Side-chain changes in a minibinder against a VapC toxin

The target is a bacterial VapC family toxin from a type II toxin-antitoxin system. Its binding site spans helices and loops, combining hydrophobic side chains with several charged ones.

Target sequence: MTARLLLDTNALLWWLADDGERLGAVARDRIADPDAAVYVSAISSTEIAIKQSIGKLRAPDDLADQVEANGFIELPLLIRHGSTLATLPCHHRDPFDRMLLAQASSEGLTLITGDRALAAYDVPLIPTWQ

Starting minibinder, 94 residues: GKTIKEKIKELDEEFKKAEKEVYKQGDKKLLPEVETNMLLIFFFIDELEWEDFSDKVAEKMISILKKMIYYMDKDKKEFNKLLKEILEVVRKAN

In silico complex, binder last:
Amino acid sequence: MTARLLLDTNALLWWLADDGERLGAVARDRIADPDAAVYVSAISSTEIAIKQSIGKLRAPDDLADQVEANGFIELPLLIRHGSTLATLPCHHRDPFDRMLLAQASSEGLTLITGDRALAAYDVPLIPTWQ
Amino acid sequence: GKTIKEKIKELDEEFKKAEKEVYKQGDKKLLPEVETNMLLIFFFIDELEWEDFSDKVAEKMISILKKMIYYMDKDKKEFNKLLKEILEVVRKAN
């Protein structure tokens, strides 16, 4: 009975920065569980690269090595993720968040997120603020 | 002429039509890299605060995005060149 978790982009960055204020104990304990399968989306890598290049985000230069070192599993973008994205209700509109929700829904993953607005979607969530 | 706001609305309509055509073609057009390209275009159209840019810069961004929409499912090298170009425009405007 392996927990299958997907980190949103901020949760990934907070974990790598060891940011205990933003990434709370509940989320940290779930990510640290050696039996958990923790996924990081290729979409988060794209989001980081774009936002960093325009000064809206800071991230480590060697993200892929840090993902591997933590034992996280890369989740590639698959055709079925785009199909699922097309069925999501229209809420607020960060396209990267919407694709992460689509991936979590399609793959049966629980999304770790600090964004309370995502609770409006029918996807299991673990909040970062507890 | 048309205002910047009207041009952005037309651009968004153009993108949505092209996006729908990609999904209609299914496996022939919907590759993971094409999905990524469409998300990038959506980010620039929907997430940026267009009011932060002068009309001249906004016109340039719109021109680049029209080409990105055309190439998003056709030419990876040309799309990536256009992506680099629009990122530089946004970065310099900050």

Every structure here, and every gain, loss or tie, is computed rather than measured. Each candidate is made from and compared with the template, meaning the best design so far.

1. What does F43->M do in the binder's second helix? Result: Predicted binding is far weaker. The phenylalanine sits against target I50, K51, I54 and F96, whereas the methionine candidate cannot be placed reliably on the target. A flexible chain probably cannot fill this space as the broad ring does.

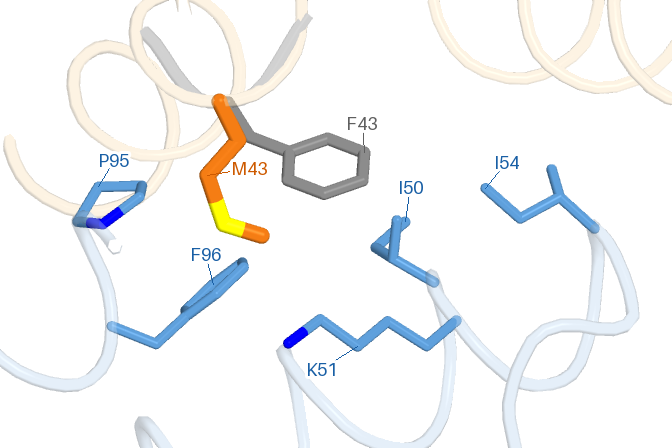
F43->M laid onto the template's pose near target I50, K51, I54 and F96, with the old side chain gray, the new one orange and target residues blue. In every panel, a dashed line is a polar contact in that particular model; the text counts only contacts that most of the models share.

2. How does E47->H fare, one turn along? Result: It comes out far behind in the prediction. The glutamate lies close to the like charge of target D94, yet with histidine no dependable binding arrangement emerges. Removing a repulsion ought to help, so the contacts do not explain this.

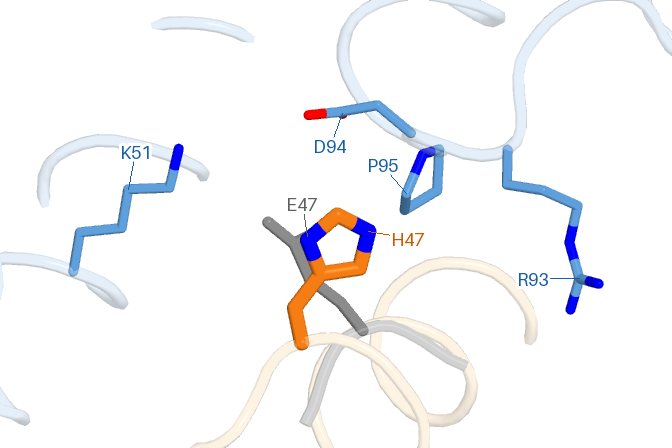
E47->H beside target K51, R93, D94 and P95.

3. What follows from F42->A, also in the second helix? Result: The predicted effect is large and positive, and this candidate becomes the template. Both side chains touch target P95. A methyl group keeps that contact, which suggests that the ring is more bulk than this spot comfortably holds.

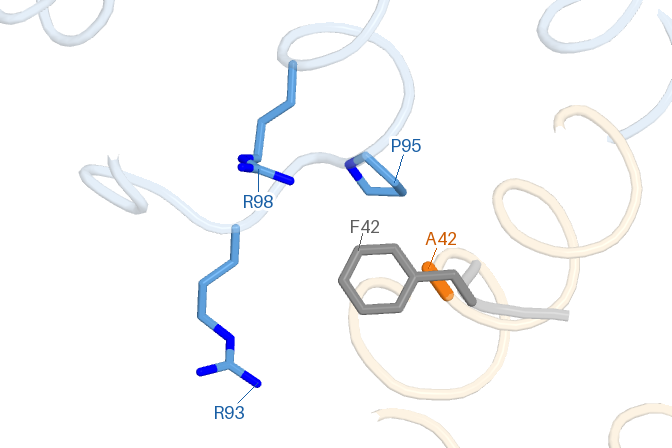
F42->A near target R93, P95 and R98.

4. Does W50->E, at the end of that helix, matter? Result: It is expected to enhance affinity and is carried forward. Tryptophan has no lasting target contact, and glutamate only grazes target R93. Nearby, binder E47 leaves target D94 and P95, and both it and binder E51 form salt bridges with target K56. The benefit may come from this rearranged charge pairing.

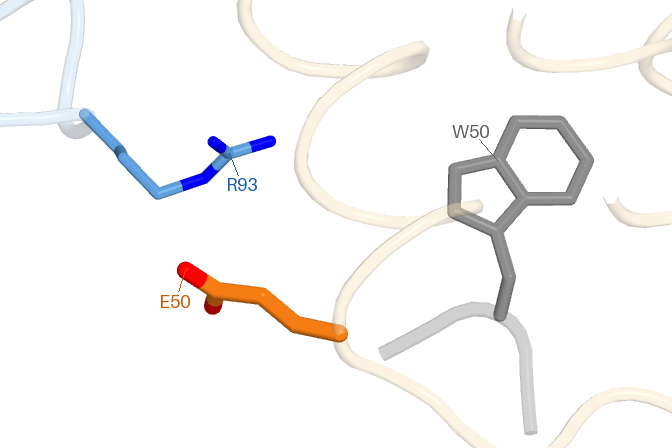
W50->E near target R93, with the old binder laid onto the new pose.

5. What about a charge reversal in the second helix, E35->K? Result: Predicted binding is much weaker. Glutamate rests against target L77 and G82 and hydrogen-bonds to the G82 backbone, while lysine keeps only the packing on G82. A positive side chain that cannot accept a hydrogen bond may suit this spot poorly.

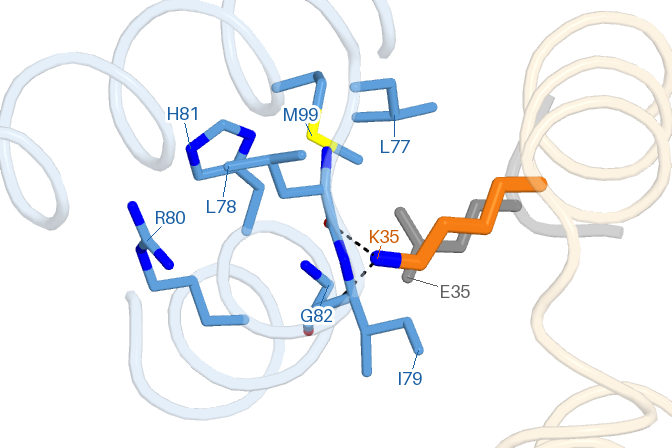
E35->K among target L77, I79, R80, H81 and G82.

6. How does L39->G play out in the middle of that helix? Result: The candidate comes out behind in the prediction. Leucine fits against target P95 and M99, which glycine hardly reaches. Binder L83 gains contact with target I50, while binder Y23 loses target G82. Lost hydrophobic packing is a likely cause, and glycine may also loosen the helix.

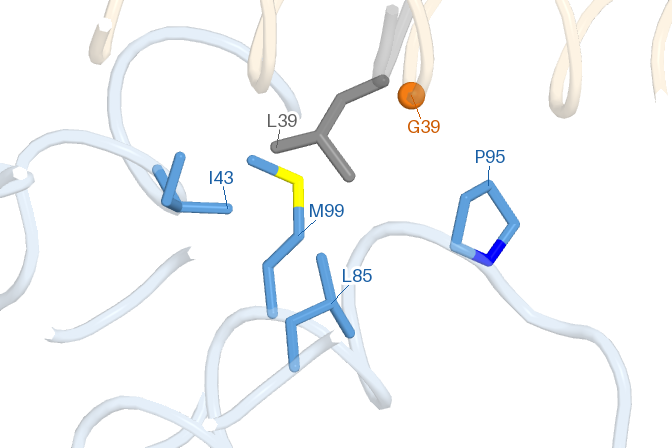
L39->G facing target I43, L85, P95 and M99.

7. What happens with a shorter acid, E35->D? Result: Predicted binding is about the same, so the template stays. Aspartate gives up target L77 and G82, hydrogen bond included, and meets target M99 instead. Binder L30 picks up target S83 as binder Y23 leaves G82. Set beside the lysine candidate, this suggests that charge matters more here than that particular bond.

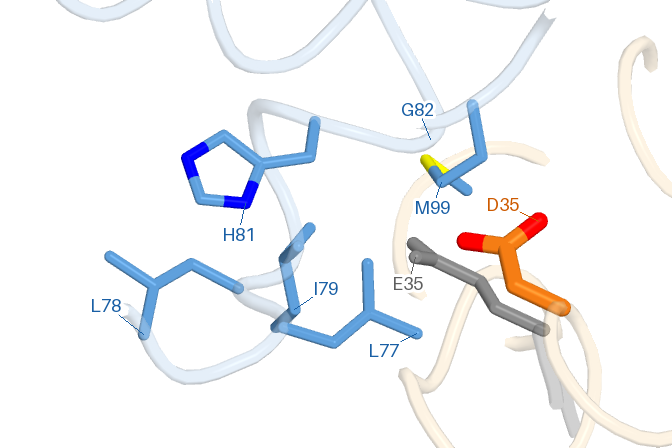
E35->D near target L77, G82 and M99.

8. And the same shortening in a binder loop, E51->D? Result: The predicted effect is neutral. Either acid forms the salt bridge with target K56, perhaps because the loop and the long lysine can absorb the difference in reach.

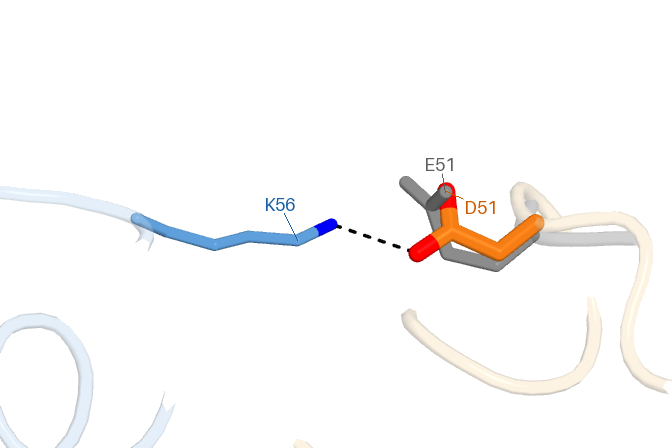
E51->D beside target K56.

9. Where does T36->Q, in the second helix, leave the design? Result: It comes out about level in the prediction. Threonine only brushes target T46 and L77, while glutamine lies against T46 and hydrogen-bonds to it. The new bond may merely repay the cost of taking the amide out of water.

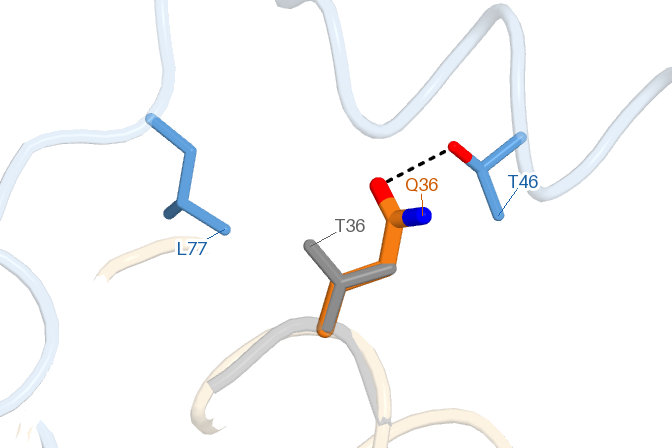
T36->Q near target T46 and L77.

10. What is the effect of P32->M, early in that helix? Result: It is expected to reduce affinity. Proline contacts target I79, and methionine moves to target L77. Binder E35 loses its packing on target G82, and binder L39 trades target M99 for F96. The longer side chain may disturb how the helix is seated.

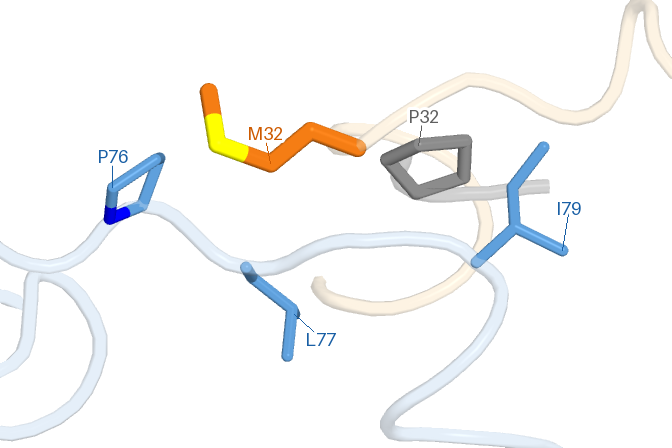
P32->M beside target P76, L77 and I79.

11. Does N94->Q, at the binder's C-terminus, make a difference? Result: Predicted binding is essentially unchanged. Asparagine hydrogen-bonds to the backbone of target I54, which glutamine scarcely contacts, and binder Y23 slips off target G82. A bond at a mobile chain end may be worth little.

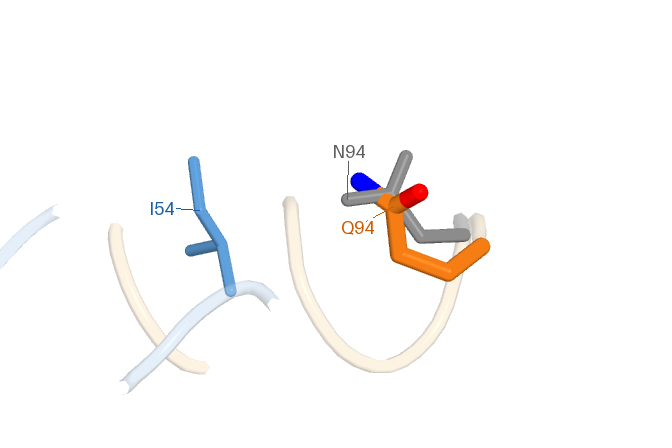
N94->Q next to target I54.

12. How does K28->I + L87->N fare, in a loop and the fourth helix respectively? Result: The predicted effect is negative. Isoleucine settles against target I79, which lysine only skims, while position 87 exchanges packing on target I50 for a hydrogen bond to target S53. Binder L40 gains target T46 and binder F44 gains I50, but binder E35 loses its packing on target G82. A polar amide beside a hydrophobic patch may be costly, though neither change is tested alone.

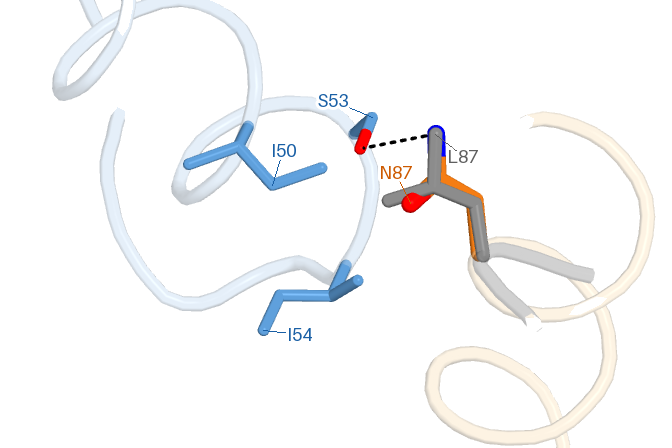
L87->N near target I50, S53 and I54.

13. What does a branched side chain, F43->L, do in the second helix? Result: It comes out far behind in the prediction. The ring's contacts with target I50, K51, I54 and F96 give way to a complex that cannot be modelled with confidence. As with methionine, hydrophobic character alone seems insufficient, pointing to the ring's size and flat shape.

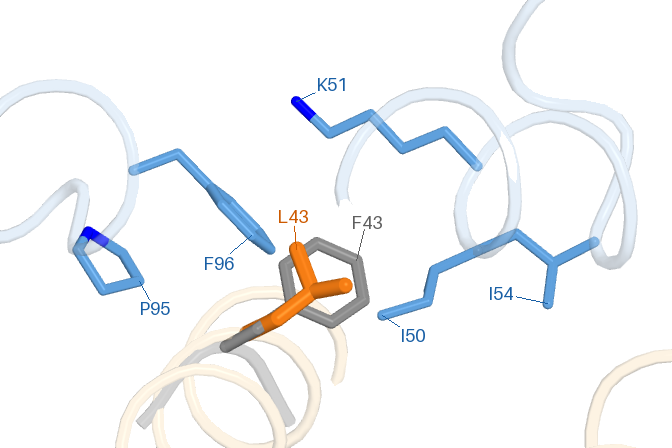
F43->L among target I50, K51, I54 and F96.

14. What comes of L40->I + D46->M, both in the second helix? Result: Predicted binding is stronger, and both changes enter the template. Isoleucine keeps leucine's contact with target I50 and adds target T46. Methionine gives up aspartate's salt bridge with target R93 to lie against target D94 and P95. Binder F44 and L87 gain target I50 and S53 respectively, while binder Y23 loses target G82. Broader packing plausibly outweighs the lost bridge, but the credit cannot be divided between the changes.

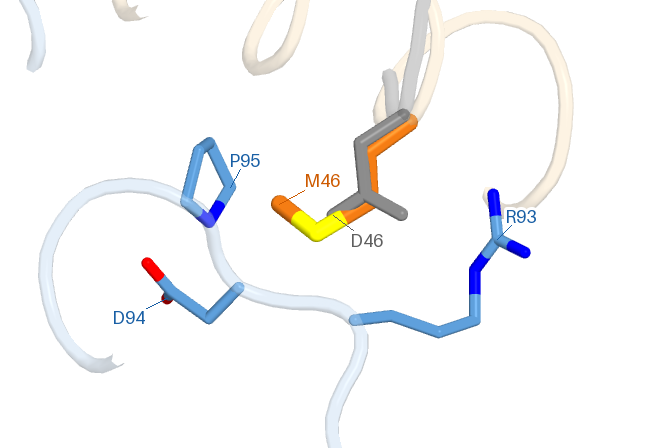
D46->M beside target R93, D94 and P95.

15. How does the design respond to L87->A in the fourth helix? Result: The predicted effect is roughly neutral. Leucine leans on target I50 and S53, whereas alanine makes only glancing contact with target S53 and I54. Binder F44 gains packing on I54, which may compensate.

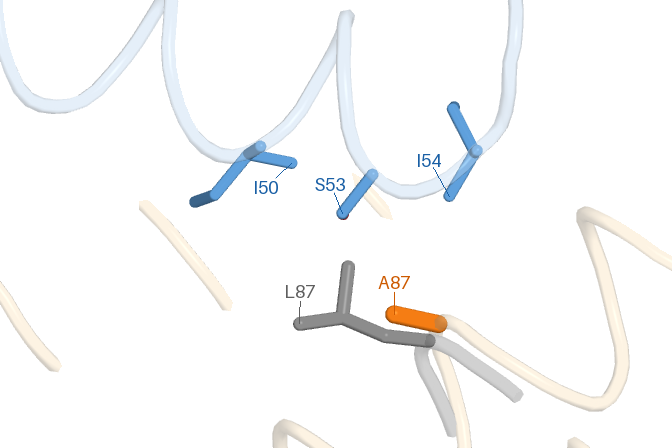
L87->A near target I50, S53 and I54.

16. What does the terminal change N94->Q do on this template? Result: It again comes out about level in the prediction and is not kept. The hydrogen bond to the backbone of target I54 dwindles to a faint touch, supporting the idea that it is dispensable.

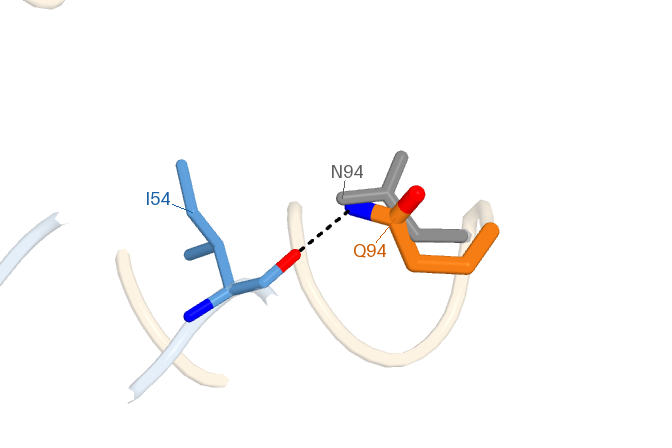
N94->Q beside target I54.

The best design is candidate 14, which carries L40->I + F42->A + D46->M + W50->E and comes out far ahead of the start in the prediction.

Final sequence: GKTIKEKIKELDEEFKKAEKEVYKQGDKKLLPEVETNMLIIAFFIMELEEEDFSDKVAEKMISILKKMIYYMDKDKKEFNKLLKEILEVVRKAN

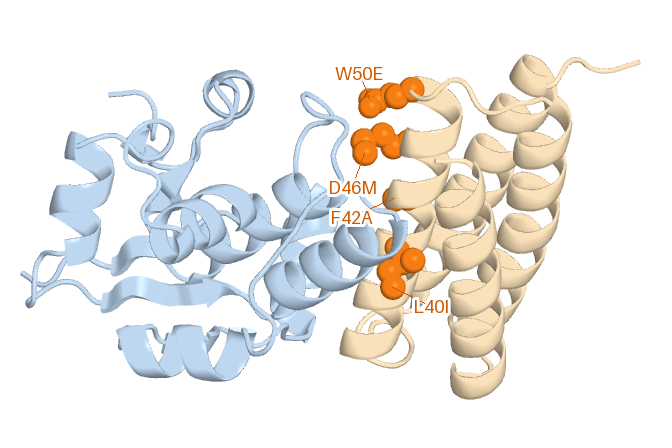
The whole final complex, with the target pale blue, the binder pale orange and side chains that differ from the start as orange spheres.

What does this target want from a binder? The predictions favor an interface carried by the binder's second helix, with phenylalanine at 43 against target I50, K51, I54 and F96, leucine at 39 against target P95 and M99, and a small residue at 42. They also favor proline at 32, an acid at 35 and, taken as a pair, isoleucine at 40 with methionine at 46. Around the helix's end they favor acids: in the final model, binder E47 and E51 pair with target K56, and binder E49 and E50 with target R93.

Binder positions 36, 87 and 94 appear more forgiving, at least toward the single changes tried. The predictions argue against methionine or leucine at 43, bulky rings at 42 or 50, glycine at 39, lysine at 35, methionine at 32 and histidine at 47.